Substitutions in a nanobody against a glutaredoxin domain protein

The target is a glutaredoxin domain-containing protein from the eukaryotic group Sar, and the sequence used may be just one domain of it.

Target sequence: MLARLASRSLPTARALRMAAPARLFSDTHDDFKPKYHAAASAEPDDVLKLIQSHVSTYPIMLYMKGTPTSPQCGFSRQVVQIMHAQGVSFDSVNVLDHPEIREGVKEFSQWPTIPQLFVNGEFVGGCDIITDMHKSGELEDLLKPFAK

Starting nanobody: EVQLVESGGGLVQPGGSLRLSCAASGFTVSLFIIAWFRQAPGKEREGVSGINKPIGEIYYADSVKGRFTISSDNAKNTVYLQMNSLRPEDTAVYYCARPRLPRPLNLYPENYPYWGKGTLVTVSS

In silico complex, binder last:
Amino acid sequence: MLARLASRSLPTARALRMAAPARLFSDTHDDFKPKYHAAASAEPDDVLKLIQSHVSTYPIMLYMKGTPTSPQCGFSRQVVQIMHAQGVSFDSVNVLDHPEIREGVKEFSQWPTIPQLFVNGEFVGGCDIITDMHKSGELEDLLKPFAK
Amino acid sequence: EVQLVESGGGLVQPGGSLRLSCAASGFTVSLFIIAWFRQAPGKEREGVSGINKPIGEIYYADSVKGRFTISSDNAKNTVYLQMNSLRPEDTAVYYCARPRLPRPLNLYPENYPYWGKGTLVTVSS
Repeated sequence: MLARLASRSLPTARALRMAAPARLFSDTHDDFKPKYHAAASAEPDDVLKLIQSHVSTYPIMLYMKGTPTSPQCGFSRQVVQIMHAQGVSFDSVNVLDHPEIREGVKEFSQWPTIPQLFVNGEFVGGCDIITDMHKSGELEDLLKPFAK
Repeated sequence: EVQLVESGGGLVQPGGSLRLSCAASGFTVSLFIIAWFRQAPGKEREGVSGINKPIGEIYYADSVKGRFTISSDNAKNTVYLQMNSLRPEDTAVYYCARPRLPRPLNLYPENYPYWGKGTLVTVSS
């Protein structure tokens, strides 16, 4: 079920849980925080559907430890630095605030570690892969449609 | 620049063995999927084997299971295909390839933008 904004509308009863996609705040790096955690007791299949919705809705999605302004591990910090060097805007989820998403995204991508970067709904890699693609120029080519 | 160079092909009798090498440059081989494909004359390119080193996943086509072994040497940035008990049906140009993205290991050629030039394996009396 996808609750809508009134015009492009959010549900008026906001108490409604599973959030609409889209940016609910002006601050880009925190837009996902807590609004989607209303399903803390969600079943595993519901979490995978939520992750699918995130990566389908947001062109560039980073699952990380911490936030882009306050990364909580060196690997997450390094990916953020690379994404800033590429000159792209991106959305993020702090998996430390959402244990069910932290485990669900590993199942979703079939990748065992955090951070995880998704572009156009496809898993690109974690820190080592993103670093290697940055050095090779492949990441710049992949992100070219989104630069600016 | 991402490059893949195959070597080790040649002429061998049925029952013989060859080891193919795929030397990679421009990327770290242990971070990506590397797969072997082959194309016999008049046939479509088909997947043979693949390795996803970061998660320890290895795939073999049914036609080569038990005869072929894929492995890697990270120090040489190289992936190998050890081919034993070769049959005339194994005659083909063998290619190594890398996908753009690390997704579940699959051997669909359309998911592989990076290819080597190939090495010919001929199994004949």

The site on the target combines a strand (E122 to G125), a loop (Q110, W111 and P112) and helical residues (D128, I129, D132, M133, S136, E138 and L142). Numbering is sequential along each chain and follows no antibody scheme. All structures and outcomes here are computed, so statements about binding describe predicted interface quality, untested by experiment.

In the starting model, the nanobody's CDR1 lies against target D128, I129, D132 and M133, and CDR2 touches target W111. CDR3 covers the strand and reaches target E138 and L142. Each mutant is made from the best design so far, the incumbent, and compared with it.

The first mutant carries L101F in CDR3, where the leucine rests against target E122 and V124. The substitution is predicted to strengthen binding, and this mutant becomes the incumbent. The phenylalanine keeps both contacts and adds target L142, while a shift in pose brings binder P102 onto target W111. The larger ring probably spans the nonpolar surface between strand and helix more fully.

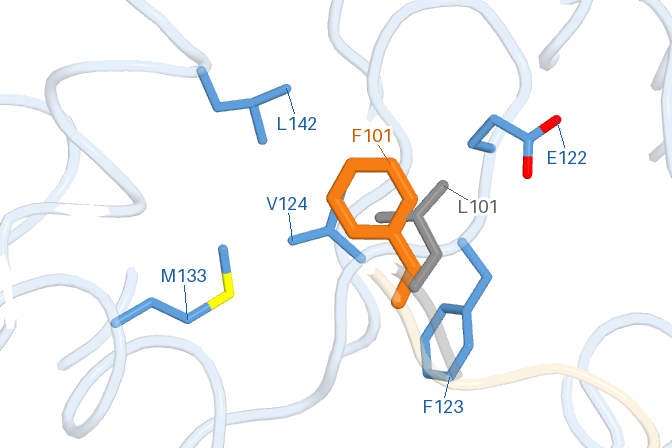
L101F near target E122, V124 and L142, with the old side chain gray, the new one orange and target residues blue. Each close-up shows one of several predicted models, with close polar atoms joined by dashes; a bond that most other predictions lack is treated as absent in the text.

The next mutant combines F101Y, P104A and Y108R in CDR3. Binder F101 touches target E122, V124 and L142, P104 touches target Q110, and Y108 has no steady partner. The modelled interface deteriorates. The tyrosine keeps the ring's contacts, but A104 loses Q110 and R108 gains nothing. A hydroxyl in nonpolar surroundings or the loss of a stiffening proline could be responsible.

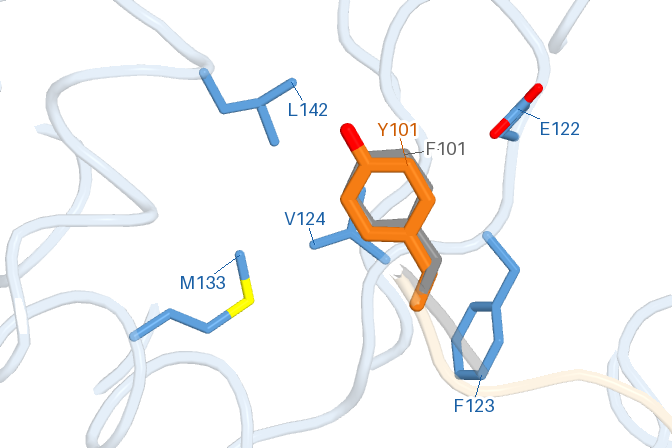
F101Y beside target E122, V124 and L142.

P104R, N106G and Y108E also alter CDR3, and of the three old residues only the proline holds a contact, with target Q110. The result is a predicted loss. R104 adds a hydrogen bond to Q110, but the pose moves and binder P102 leaves target F123 and V124. The new polar contact may be poor compensation for that hydrophobic packing.

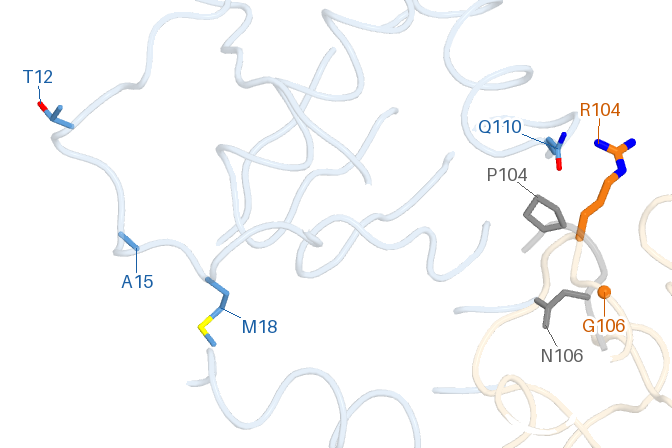
P104R and N106G with target T12, A15, M18 and Q110.

F32I replaces a CDR1 ring that lies against target I129. This mutant is predicted to bind far worse, and it cannot be placed reliably on the target. Since isoleucine is also hydrophobic, the position seems to need the size or flat shape of phenylalanine.

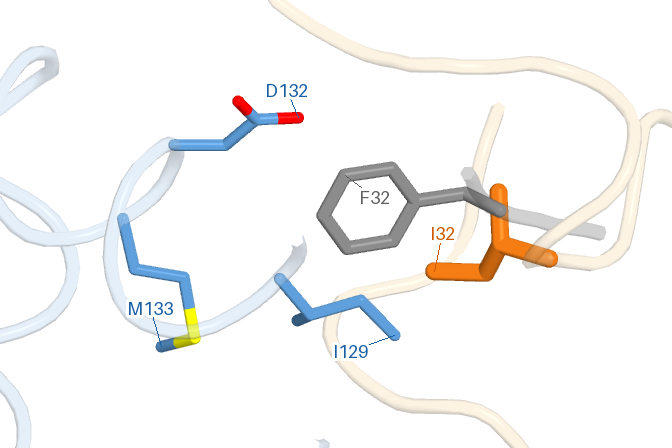
F32I near target I129, D132 and M133.

One residue earlier, L31N changes a leucine in contact with target D128, I129 and D132. The modelled interaction gets weaker. In a shifted pose, the asparagine still touches D128 and I129 and forms a hydrogen bond to D132. Leucine is probably the better cover for I129, and an amide must give up its bonds to water before it can make new ones.

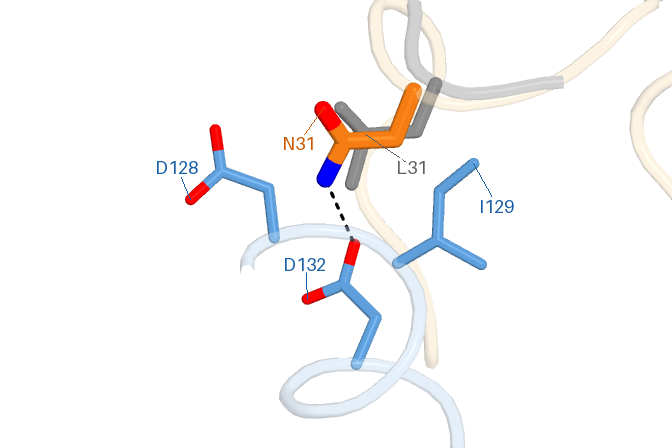
L31N beside target D128, I129 and D132.

F101D puts a carboxylate in place of the ring that meets target E122, V124 and L142. The predicted loss is large, and no dependable model of the complex emerges. A short, negative side chain is likely a poor match both for the two hydrophobic residues and for the like charge of E122.

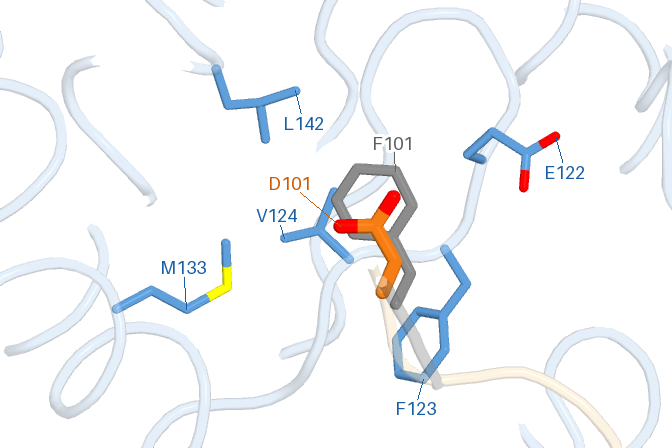
F101D overlaid on the incumbent's pose, near target E122, V124 and L142.

L31Y and F32Y in CDR1 come with Y59G in CDR2. Binder L31 touches target D128, I129 and D132, F32 shares I129, and Y59 makes no lasting contact. The modelled interface deteriorates sharply, leaving the nanobody's placement uncertain. The tyrosines may crowd the helix, or the glycine may loosen CDR2, but these effects cannot be separated.

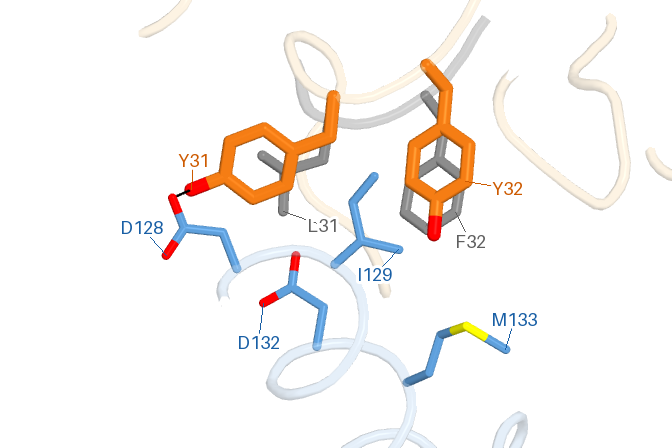
L31Y and F32Y with target D128, I129, D132 and M133.

G26S adds a small side chain in CDR1, where the glycine only grazes target S136. This brings a large predicted gain, and the mutant becomes the incumbent, carrying F101 forward. The serine also just grazes S136. The pose shifts, and binder R103 loses a salt bridge to target E122 while binder Y114 loses a hydrogen bond to target E138. These contacts do not explain the gain, although serine might restrict the loop to a favorable shape.

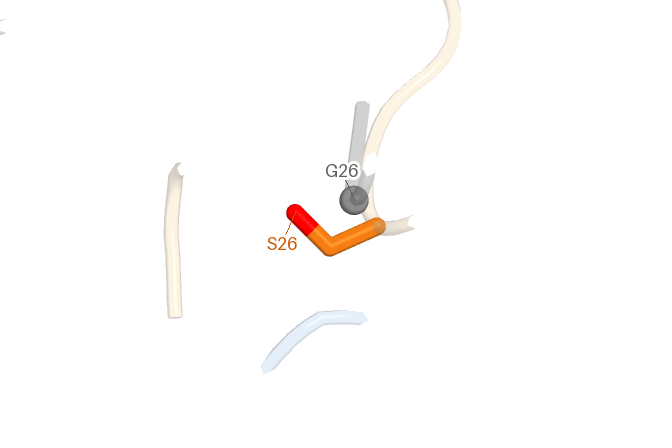
G26S, with no target residue close enough to draw.

N106G now appears alone, at a CDR3 position without a steady target partner. It is predicted to weaken binding greatly. The glycine has no partner either, and contacts are even added elsewhere, including the salt bridge from binder R103 to target E122. The cause may lie within the loop, whose shape the asparagine could help to hold.

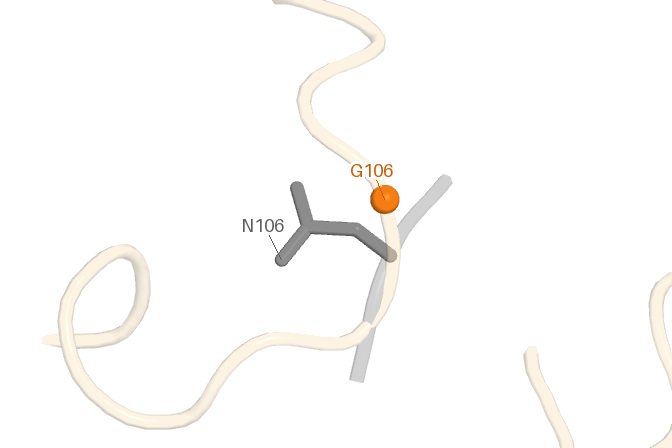
N106G, with no target residue within drawing range.

T28N in CDR1 is combined with P99Y and F101G in CDR3. Binder T28 hydrogen-bonds to target D132 through both backbone and side chain, P99 has no stable contact, and F101 covers target E122, V124 and L142. The modelled interaction gets much weaker. N28 retains only the backbone bond, and neither Y99 nor G101 engages the target. Losing the ring is a plausible cause, though the other substitutions may contribute.

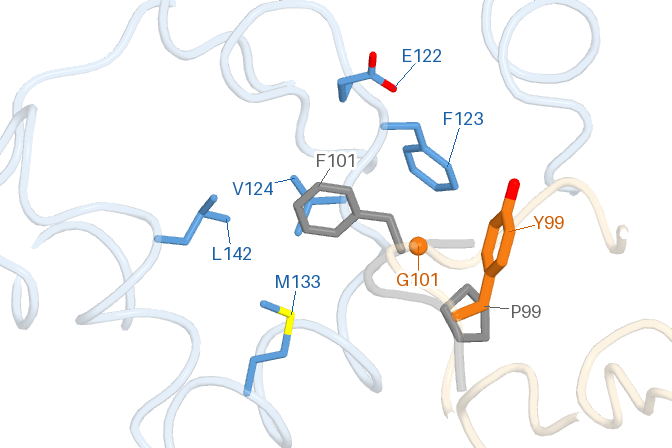
F101G and P99Y near target E122, V124 and L142.

P54V and I55V in CDR2 accompany F101Y. Binder P54 rests on target W111, I55 brushes target Q110 to P112, and F101 bridges the strand and target L142. The mutant is predicted to bind worse. Both valines touch W111, but Y101 loses L142, and framework residue V2 leaves target E138. Tyrosine at 101 has now featured in two predicted losses, though never alone.

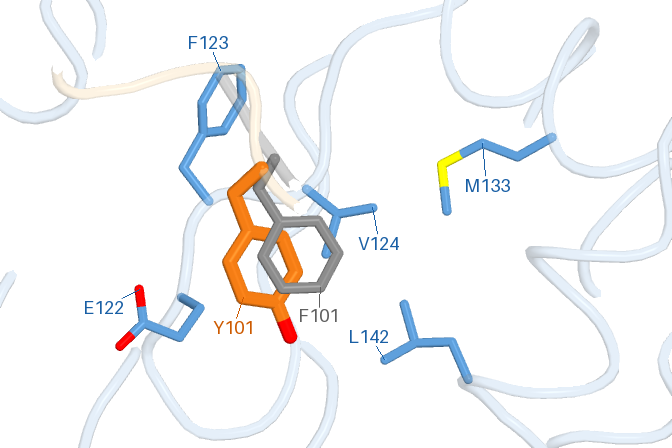
F101Y with target E122, V124, M133 and L142.

P54N, R100Y and Y114D replace the proline on target W111 and two CDR3 residues that lightly touch target L142 and E138, respectively. A large predicted loss follows, with no trustworthy pose. Asparagine may suit the tryptophan ring poorly, and an aspartate near E138 could be repelled, but neither idea is tested separately.

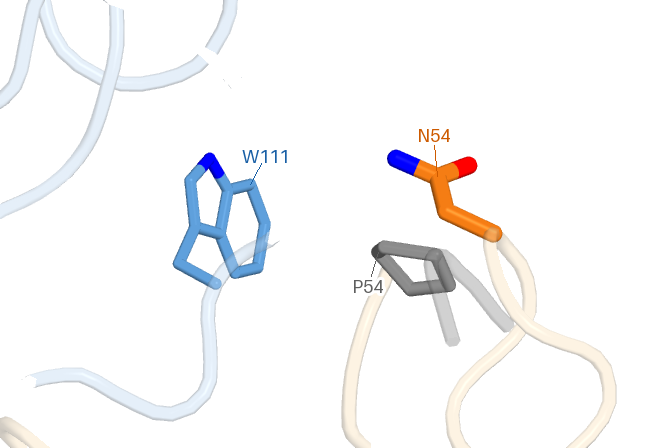
P54N overlaid on the incumbent's pose, beside target W111.

F27W enlarges a CDR1 ring that only skims target D132 and E138. The modelled interface deteriorates. Tryptophan keeps just the faint contact with D132. So small a change at the interface explains little, and the bigger ring may instead fit less well within the nanobody.

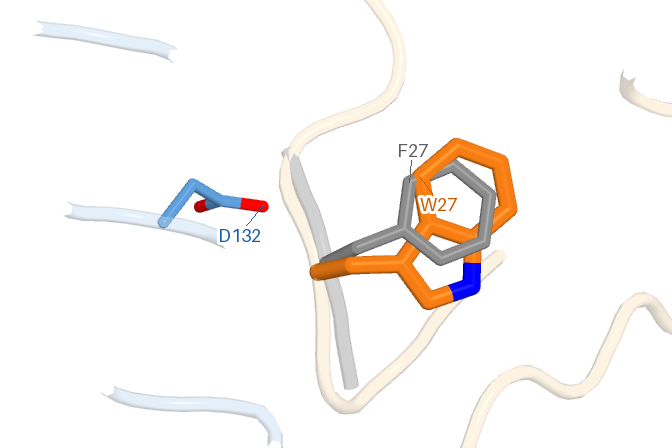
F27W near target D132.

S26G, F27N and Y114V alter three residues with marginal contacts: binder S26 with target S136, F27 with target D132 and E138, and Y114 with E138. The mutant is predicted to bind much worse, and its position on the target is unresolved. Undoing the favorable serine probably contributes, and removing two aromatic rings may add to the cost.

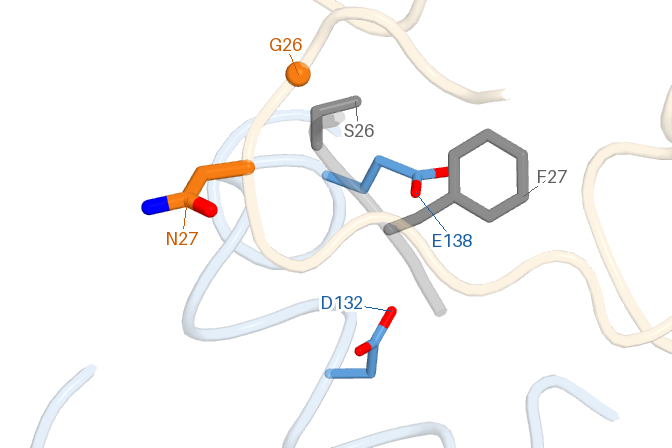
F27N and S26G overlaid on the incumbent's pose, near target D132 and E138.

F27G removes the side chain that skims target D132 and E138, with no other change. The modelled interaction gets far weaker. The glycine makes no steady contact, and as the pose shifts, binder T28 loses its hydrogen bonds to D132 and binder L31 leaves target D128. This suggests that F27 supports CDR1 so that its neighbors can reach the helix.

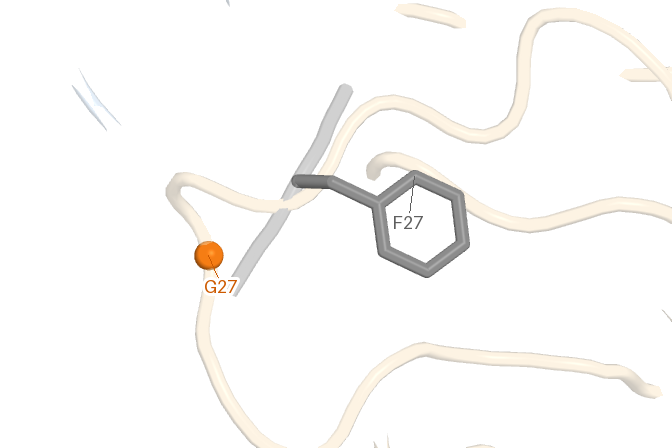
F27G, with no target residue near enough to show.

S26G and F101L restore two starting residues, and R103K joins them in CDR3. Binder S26 grazes target S136, F101 meets target E122, V124 and L142, and R103 has no steady partner in the incumbent. The predicted loss is large. L101 holds only V124, and binder P102 leaves target W111, although K103 touches target S109 and Q110 and hydrogen-bonds to the S109 backbone. Reversing both earlier gains is the likeliest explanation.

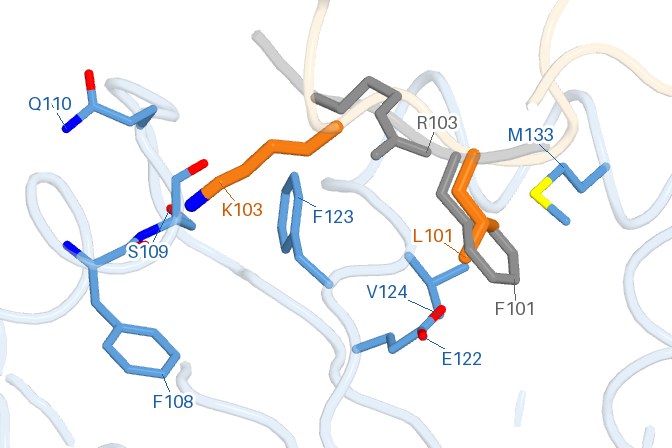
F101L and R103K with target S109, Q110, E122 and V124.

R103K alone exchanges that unpartnered arginine for another positive residue. Predicted binding is essentially unchanged, and the incumbent stays. The lysine makes only a glancing contact with target E122. Its neutral effect supports the view that the two reversions caused the previous loss.

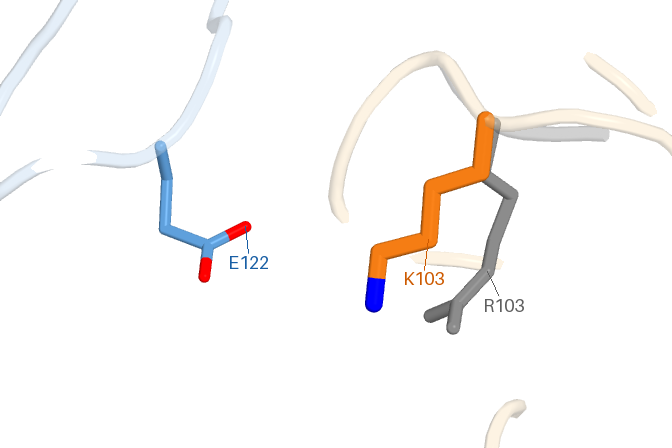
R103K near target E122.

I55L and G56D in CDR2 are combined with R103K. Binder I55 brushes target Q110, W111 and P112, while G56 and R103 have no lasting contacts. The modelled interface improves, and all three substitutions are kept. L55 settles against W111 and P112, and binder P104 regains Q110, while D56 and K103 have no steady partners. Leucine's shape may suit the two target rings better, but a contribution from the other substitutions cannot be excluded.

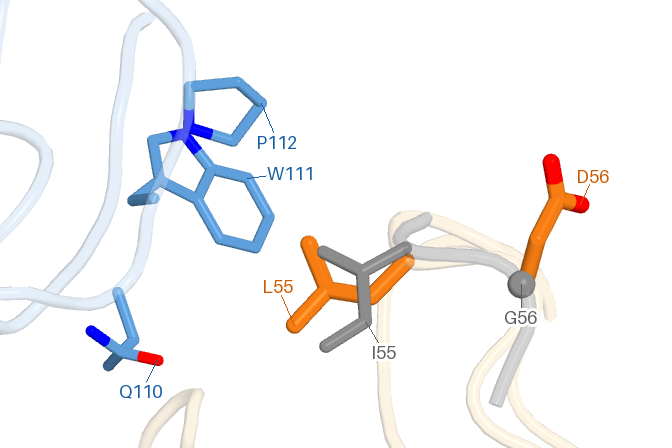
I55L and G56D beside target Q110, W111 and P112.

This last mutant is the best design overall. It carries G26S, I55L, G56D, L101F and R103K, and is predicted to bind far better than the starting nanobody.

Final sequence: EVQLVESGGGLVQPGGSLRLSCAASSFTVSLFIIAWFRQAPGKEREGVSGINKPLDEIYYADSVKGRFTISSDNAKNTVYLQMNSLRPEDTAVYYCARPRFPKPLNLYPENYPYWGKGTLVTVSS

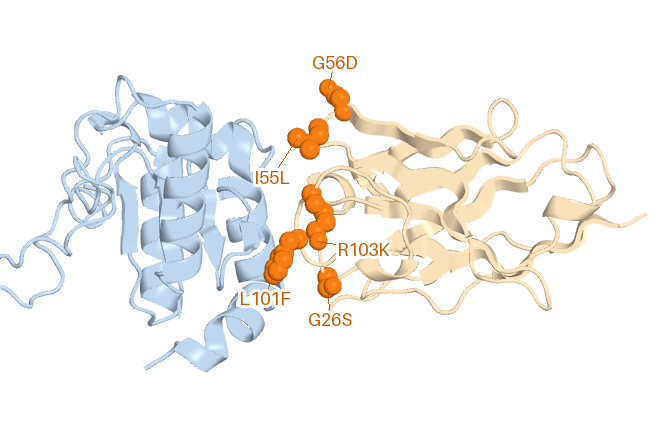
The final complex, with the target pale blue, the binder pale orange and side chains that differ from the start as orange spheres.

Against this target, the predictions favor well-fitted nonpolar side chains on three patches. In CDR3, phenylalanine at 101 spans target E122, V124 and L142, while P102 touches target W111, F123, V124 and I129. In CDR1, L31 and F32 cover target I129. In CDR2, P54 and L55 lie against target W111, with the leucine reaching target P112. Polar contacts complete the interface, as binder T28 hydrogen-bonds to target D132 and binder R98 forms a salt bridge with target E138.

The predictions also favor binder S26, F27 and N106, which have little or no target contact and probably shape the loops. They argue against glycine at those three positions, tryptophan at 27, asparagine at 31, isoleucine at 32 and aspartate at 101, whereas position 103 accepts either arginine or lysine. Several mutants gain a hydrogen bond or salt bridge and are still predicted to bind worse, so the models favor preserving hydrophobic fit and loop support before adding polar contacts.